Q: What surface of the target does the binder cover?

A: A mostly helical patch, part nonpolar and part charged, on a TusA family sulfurtransferase from a Deltaproteobacteria bacterium. The binder is a nanobody. However plausible they sound, all the structures and binding effects here are computed, not measured.

Q: These are the sequences, each numbered straight through rather than by an antibody scheme.

Target: MNPPDETLDLTGVPCPQNAARTLMLLARMDSGEVLELIIDDGEPISLVPESIEDEGHEILSQEQLPDGRWRLRVQVD

Starting binder: QVQLQESGGGLVQPGGSLRLSCAASGDTSSINVVGWYRQAPGHQRELVAVKIGDRAPLYTESVKGRFTISRDNARKMVYLQMNSLKPEDTAVYYCNAQDEISIFTDSEEYQYWGQGTQVTVSS

This is the structural model for those sequences.
């Protein structure tokens, strides 16, 4: 995998703050760039991907880490 | 500095409707995120609905299709229309607003909370 253009670690950040931070960062990135983000299991993995897709961005991958957190790679539309 | 005050709670029968209002005062010009949370006895406070800027609202699964969040910037109001209420919706409902600064920091000092309004759904 190519390295991401930006990274965002949202460990311990609850909804909706995690979604707000993600969307604001994506809005400042250029089309085609890739954001890699870390989010907690539970409510974050059910709501944050939805907010990303609602904005038109593409989720390239979504994988669960050994510690239970999730790593997402998002391509900016 | 922003202050929030909720109103509109009450006792309602299952299937009924309520509209919660949240009046904001102070300098709201940098408020980017508004939302509603609720807390039932013995439970942690949970997200109900959130609106980020002009984007489509997000809802917790249990209220999708029944609740609608809206924001009136001219009147500095946030609303929660609650339809088809169920006993499990019984809780204290809190209005929340987040300053733009809080989006990029870990400080809760840039979040603002109301005092809460009780919603009770009982037959």
């Amino acid at each position: 995998m190519n390295p991401p253009d930006e990274t965002l670690d949202l460990t311990g950040v609850p909804c909706p703050q995690n979604a707000a931070r993600t969307l604001m960062l994506l809005a400042r990135m250029d089309s085609g760039e890739v954001l890699e983000l870390i989010i907690d299991d539970g409510e974050p993995i059910s709501l944050v991907p939805e907010s990303i897709e609602d904005e038109g961005h593409e989720i390239l991958s979504q994988e669960q880490l050994p510690d239970g957190r999730w790593r997402l790679r998002v391509q900016v539309d | 500095q922003v202050q929030l005050q909720e109103s509109g709670g009450g006792l309602v029968q299952p299937g009924g409707s309520l509209r919660l209002s949240c009046a904001a005062s102070g300098d709201t010009s940098s408020i980017n995120v508004v939302g509603w949370y609720r807390q039932a006895p013995g439970h942690q406070r949970e997200l109900v609905a959130v609106k980020i800027g002009d984007r489509a609202p997000l809802y917790t699964e249990s209220v999708k299709g029944r609740f609608t969040i809206s924001r009136d910037n001219a009147r500095k109001m946030v609303y929660l229309q609650m339809n088809s209420l169920k006993p499990e919706d019984t809780a204290v409902y809190y209005c929340n607003a987040q300053d733009e600064i809080s989006i990029f920091t870990d400080s809760e000092e840039y979040q603002y909370w109301g005092q809460g309004t009780q919603v009770t759904v009982s037959s």

Every swap is made in the binder and compared with the parent, the best design so far. Suppose I say that Ile52Leu, in CDR2, would impair recognition of the target. True?

A: Not true; predicted recognition stays about level. The starting binder has no reliable placement on the target. Leu52 does settle against the target's Ala20, but that brings no clear advantage, and the parent stays.

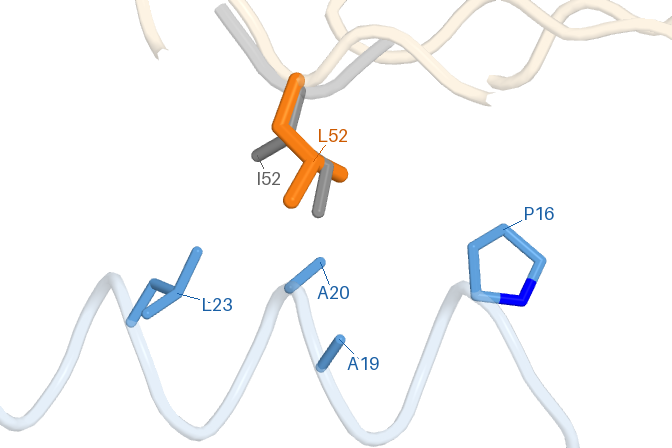
Ile52Leu near the target's Pro16, Ala19, Ala20 and Leu23, with the old side chain gray, the new one orange and target residues blue. These views use one predicted model apiece and draw its polar contacts as dashes; some don't hold up in repeat predictions, and the text doesn't count them.

Q: True or false: Ile52Val with Ser102Lys, in CDR3, would cost some binding.

A: True, binding is predicted to drop. Neither this design nor its parent docks convincingly, so contacts cannot explain the loss or assign it to either swap. Both are dropped.

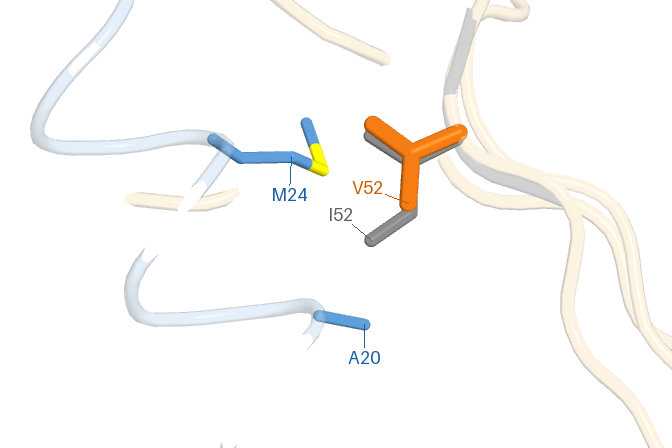
Ile52Val near the target's Ala20 and Met24, with the old binder laid onto the new pose.

Q: Should Arg55Leu with Leu58Met, both in CDR2, bind worse than the parent?

A: No, it should bind better. The binder now has a defined position, with Leu55 against the target's Leu23 and Glu55, and Met58 against its Ala19 and Leu47. Covering those nonpolar side chains probably helps, though the swaps' shares cannot be separated. Both carry forward.

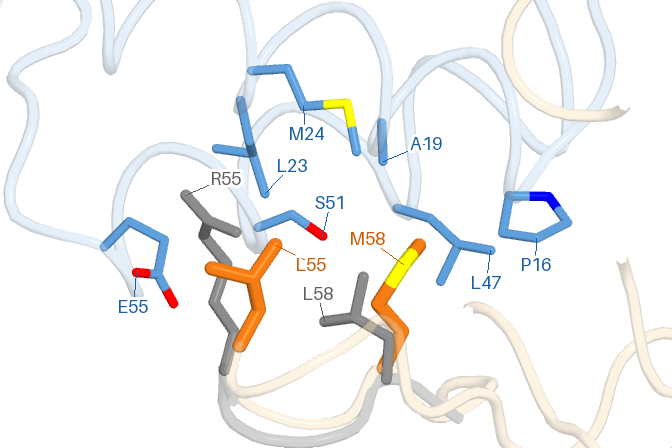
Arg55Leu and Leu58Met among the target's Ala19, Leu23, Leu47 and Glu55.

Q: Phe104Glu, in CDR3, would impair recognition. Is that so?

A: Yes, predicted recognition suffers. Phe104 lies against the target's Arg21 and Met24, whereas with glutamate the placement becomes uncertain. An acid might seem a natural partner for arginine, but this spot apparently prefers a broad nonpolar face. Phe104 stays.

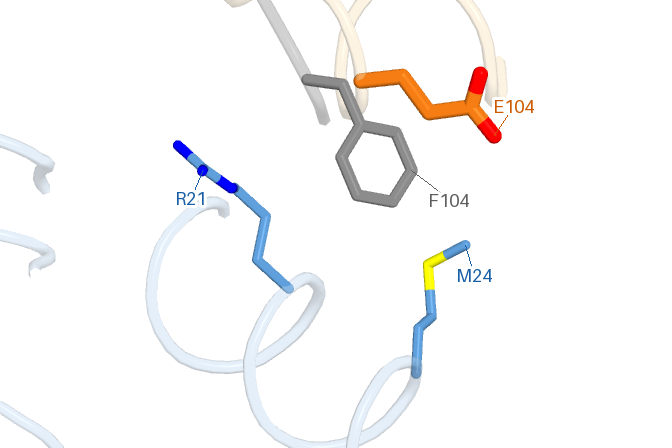
Phe104Glu beside the target's Arg21 and Met24.

Q: True or false: Ala56His, in CDR2, would give up some binding.

A: False; it is predicted to gain binding. Ala56 offers only a backbone hydrogen bond to the target's Glu55. His56 keeps it, adds hydrogen bonds to Glu55 and the backbone of the target's Asp54, and rests against both residues. A polar ring seems well suited to this acidic edge, and it joins the parent.

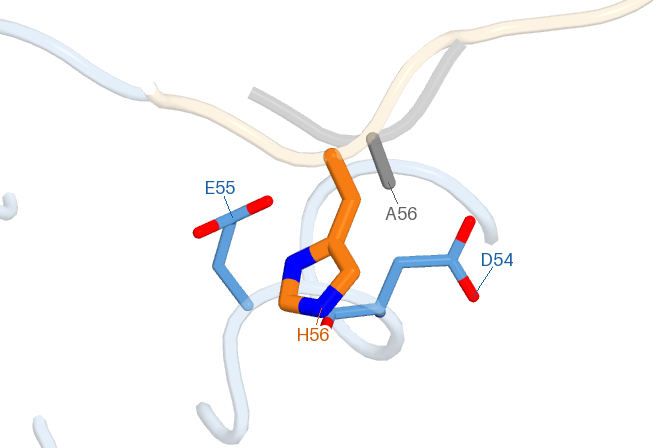
Ala56His beside the target's Asp54 and Glu55.

Q: Would His56Asn with Ser102Leu be a weaker binder than the parent?

A: Yes, weaker by prediction. Asn56 preserves the hydrogen bonds but loses the ring's close fit against the target's Asp54 and Glu55. Leu102 only grazes the target's Gln17 and Arg21, much as serine grazes Gln17. The binder's framework Leu47 gains contact with the target's Cys15. Losing the ring may be the cost, but neither swap is isolated, and neither is kept.

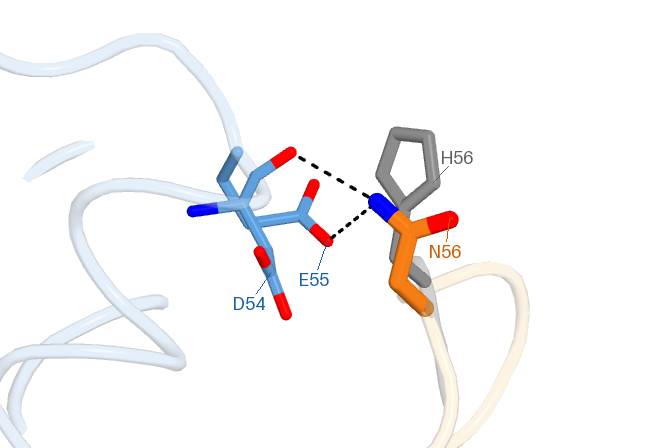
His56Asn beside the target's Asp54 and Glu55.

Q: Take the claim that Asn32Leu, in CDR1, would impair recognition. True?

A: Not true; recognition is expected to improve, and Leu32 is adopted. The contacts do not explain why: Asn32 just brushes the target's Met24, and Leu32 makes no consistent contact at all.

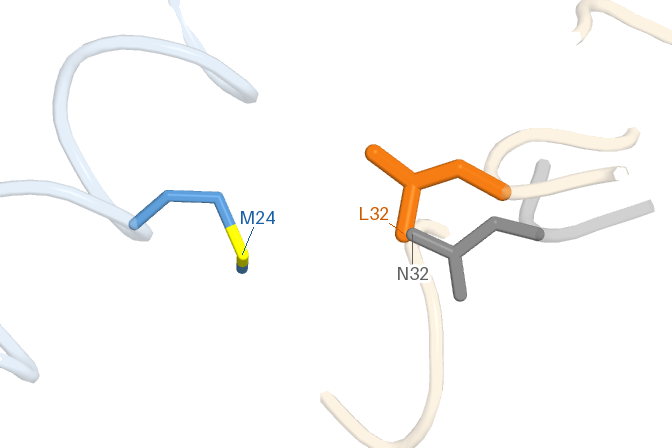
Asn32Leu near the target's Met24.

Q: True or false: Pro57Ile with Met58Tyr, in CDR2, would cost binding.

A: True, and the predicted loss is large. Met58 fits against the target's Ala19, Leu47 and Ser51; Tyr58 retains only Leu47 and hydrogen-bonds to Glu43. Position 57 stays peripheral, skimming the target's Glu50 instead of Asp54. The binder's His56 trades its hydrogen bonds to Glu55 and the Asp54 backbone for contacts with the target's Glu50, Ser51 and Asp54 side chain. The loop appears displaced, by either swap or both, and the parent stands.

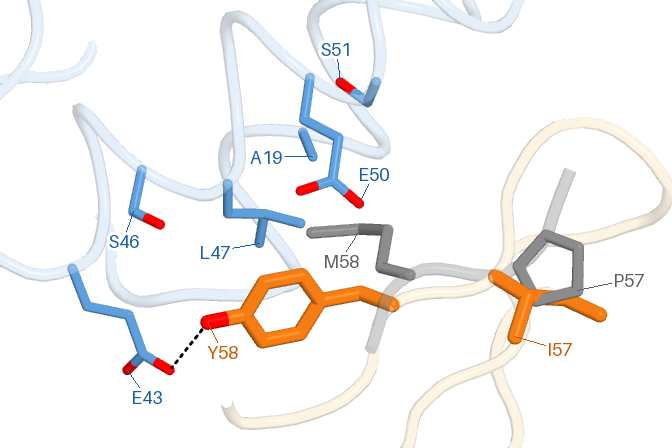
Pro57Ile and Met58Tyr near the target's Ala19, Glu43, Leu47, Glu50 and Ser51.

Q: Should Ile103Glu with Phe104Trp, in CDR3, bind less well than the parent?

A: Yes, it should bind far less well. In the parent, Ile103 leans on the target's Gln17 and makes a backbone hydrogen bond to Arg21, while Phe104 covers Arg21 and Met24. With both swaps, no dependable binding mode remains. The new charge, the bigger ring or both could be responsible, and neither carries forward.

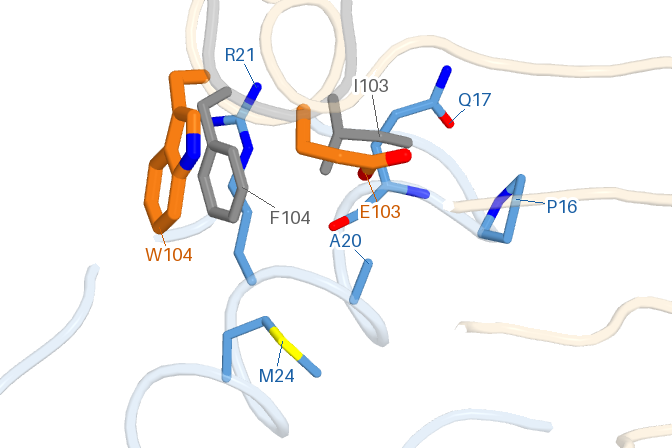
Ile103Glu and Phe104Trp near the target's Gln17, Arg21 and Met24, with the variant laid onto the earlier design's pose.

Q: Suppose I say Ile103Val would impair recognition. True?

A: Not true; modelled recognition improves. Val103 gives up isoleucine's contact with the target's Gln17 but keeps the backbone hydrogen bond to Arg21. The binder's Gln98 now meets Gln17, and its Leu55 reaches the target's Met24. A shorter side chain may let these neighbours settle closer. This design becomes the parent.

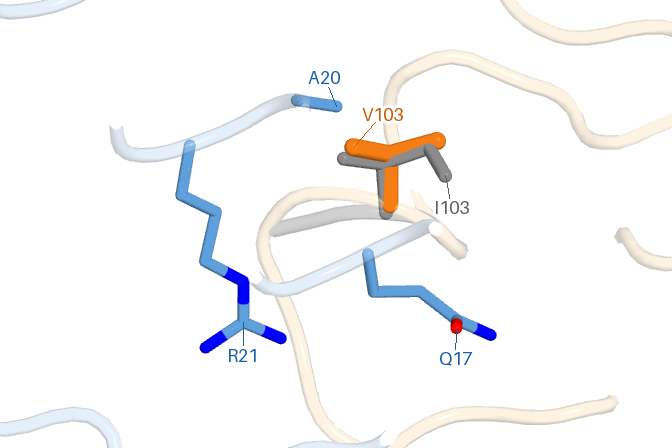
Ile103Val near the target's Gln17, Ala20 and Arg21.

Q: True or false: Val33Tyr, in CDR1, with Val103Trp would lose some binding.

A: True; much of the predicted binding goes. In the parent, Val33 sits against the target's Pro16 and the Val103 backbone bonds to Arg21. With aromatics at both positions, the binder finds no convincing placement. Crowding is a reasonable guess, though it cannot be pinned on either. The valines stay.

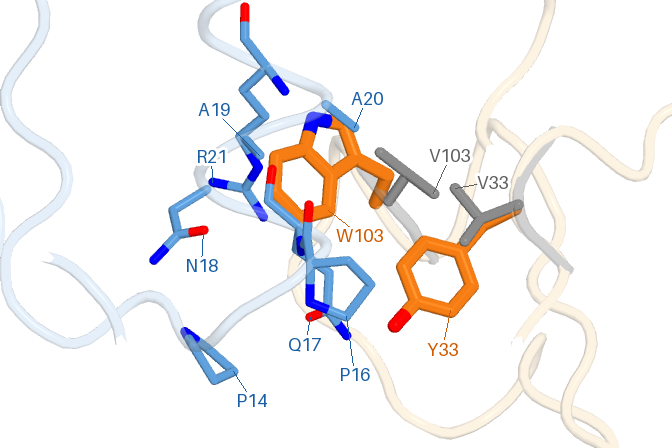
Val33Tyr and Val103Trp near the target's Pro16, Gln17 and Arg21, with the variant laid onto the earlier design's pose.

Q: Is Phe104Gln expected to bind worse than the parent?

A: Yes, worse. Glutamine only skims the target's Arg21 and Met24, which phenylalanine covers. The binder's Leu55 also loses Met24, and its Gln98 no longer rests on the target's Gln17. Since neutral glutamine falls short as glutamate does, the missing ring probably matters beyond any effect of charge. Phe104 is retained.

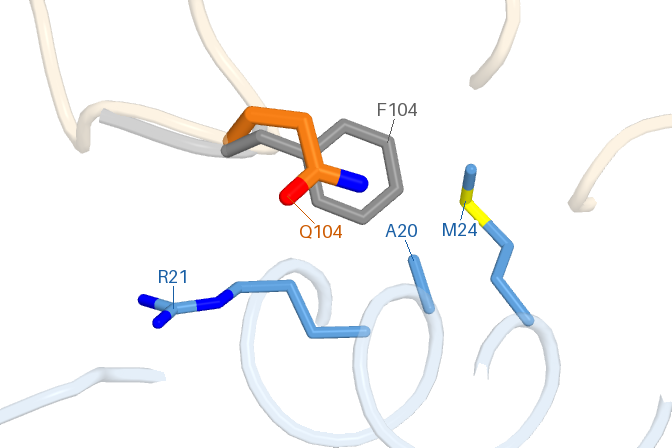
Phe104Gln near the target's Ala20, Arg21 and Met24.

Q: Leu55Met would impair recognition. True?

A: Not true; computed recognition holds about steady. Met55 keeps leucine's contacts with the target's Leu23 and Glu55 but not Met24. The two similar nonpolar side chains seem interchangeable here, and the parent is unchanged.

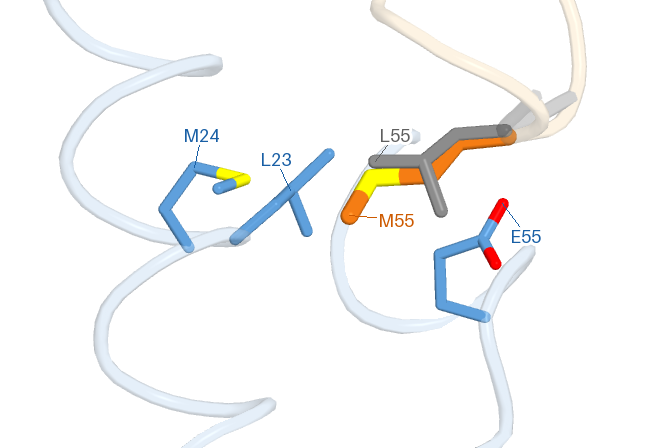
Leu55Met beside the target's Leu23, Met24 and Glu55.

Q: True or false: Leu55Lys would cost binding.

A: False; predicted binding rises. Like leucine, Lys55 lies against the target's Leu23, Met24 and Glu55. The binder's Leu32 now reaches Met24, while its His56 fits less closely against Glu55. Lysine's hydrocarbon stem can cover nonpolar surface, and its charge may suit the nearby acid, although no salt bridge appears. Lys55 carries forward.

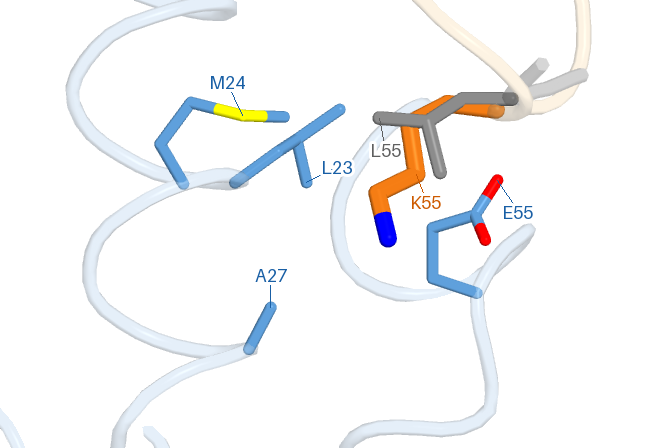
Leu55Lys near the target's Leu23, Met24, Ala27 and Glu55.

Q: Should Leu32Trp bind worse than the parent?

A: Yes, far worse by prediction. Trp32 keeps leucine's contact with the target's Met24 and adds Ala20, but the binder's Val33 loses the target's Pro16, and its Lys55 loses Met24. The bulky ring seems to make room for itself at its neighbours' expense. Leu32 stays.

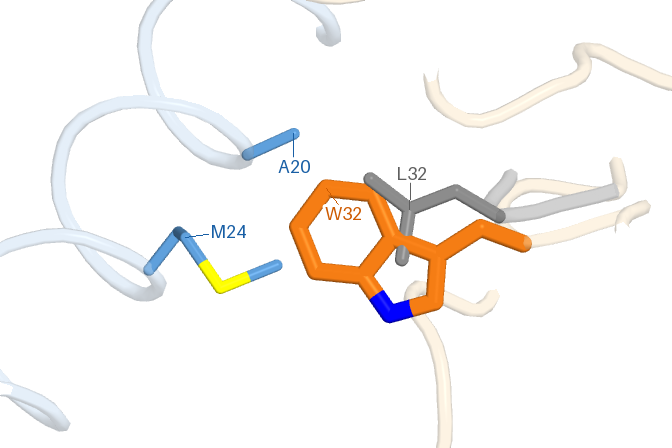
Leu32Trp beside the target's Ala20 and Met24.

Q: On this parent, Ile52Leu would impair recognition. True?

A: True, predicted recognition falls sharply. Ile52 contacts the target's Ala19 and Ala20, but Leu52 only Ala20. The binder's Leu32 and Lys55 both lose the target's Met24, and its Leu47 loses Pro16. The same swap is neutral in the starting binder, so isoleucine's shape probably matters once there is a close fit to disturb. Ile52 is kept.

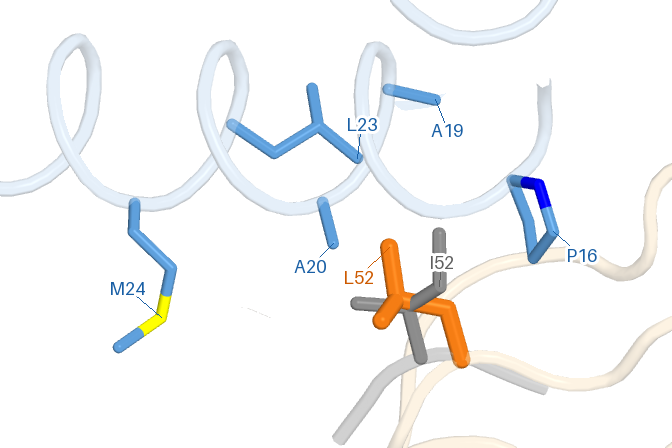
Ile52Leu near the target's Pro16, Ala19, Ala20, Leu23 and Met24.

Q: True or false: Lys55Tyr would give up some binding.

A: False; predicted binding is about the same. Tyr55 still lies against the target's Leu23 and Glu55, leaves Met24, and hydrogen-bonds to the Leu23 backbone. The binder's His56 regains its fit against Glu55, its Leu47 moves from the target's Pro16 to the target's Leu47, and its Met58 loses the target's Ser51. The changes seem to cancel, suggesting that a positive charge is optional here. Lys55 remains.

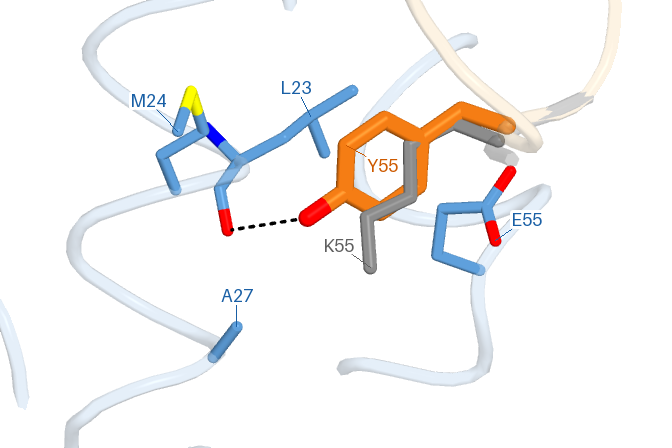
Lys55Tyr near the target's Leu23, Met24, Ala27 and Glu55.

Q: Would Pro57Leu bind less well than the parent?

A: Yes, it is expected to. Pro57 only brushes the target's Asp54, and Leu57 has no lasting contact. Yet the binder's Lys55 loses the target's Leu23, Met24 and Glu55, while its His56 picks up Leu23 and Ser51. Proline restricts the backbone, so it probably holds these neighbours in position. It stays.

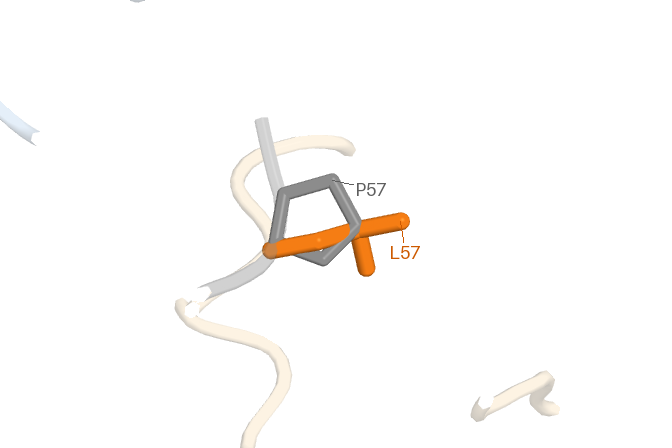
Pro57Leu, with no target residue close enough to be drawn.

Q: Which design is best overall?

A: The one carrying Asn32Leu, Arg55Lys, Ala56His, Leu58Met and Ile103Val. It is predicted to bind far better than the starting binder, with a confidently modelled interface.

Its sequence: QVQLQESGGGLVQPGGSLRLSCAASGDTSSILVVGWYRQAPGHQRELVAVKIGDKHPMYTESVKGRFTISRDNARKMVYLQMNSLKPEDTAVYYCNAQDEISVFTDSEEYQYWGQGTQVTVSS

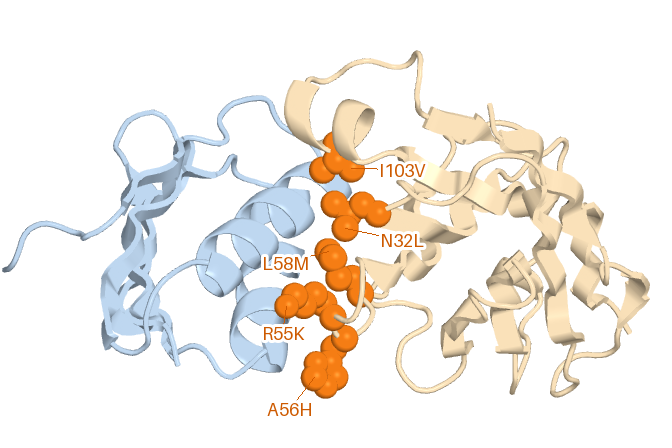
The whole final complex, with the target pale blue, the binder pale orange and side chains that differ from the start as orange spheres.

Q: What does this target want from a binder?

A: The predictions favor closely fitted nonpolar side chains over the target's Pro16, Ala19, Ala20 and Met24. The binder supplies Val33, Leu47 and Val50 at Pro16, Ile52 and Met58 at Ala19, and Leu32 and the Phe104 ring at Met24. Compact valine is preferred at 103, where the backbone bonds to the target's Arg21.

Along the acidic edge, they favor histidine at 56, hydrogen-bonded to the target's Asp54 and Glu55, with proline at 57. Position 55 is more tolerant, doing best with lysine or tyrosine, each a nonpolar body with a polar tip. The binder's Lys64 and Asp106 form salt bridges with the target's Glu50 and Arg21, respectively, and its Gln98 hydrogen-bonds to Gln17, though no swap tests these.

The predictions argue against glutamate or glutamine at 104, tryptophan at 32, leucine at 57, and leucine at 52 once the interface has formed. Bigger aromatics at 33, 58, 103 and 104 also look risky, but appear only in paired swaps. Here, an added contact tends to be a poor trade when it unseats the neighbouring residues.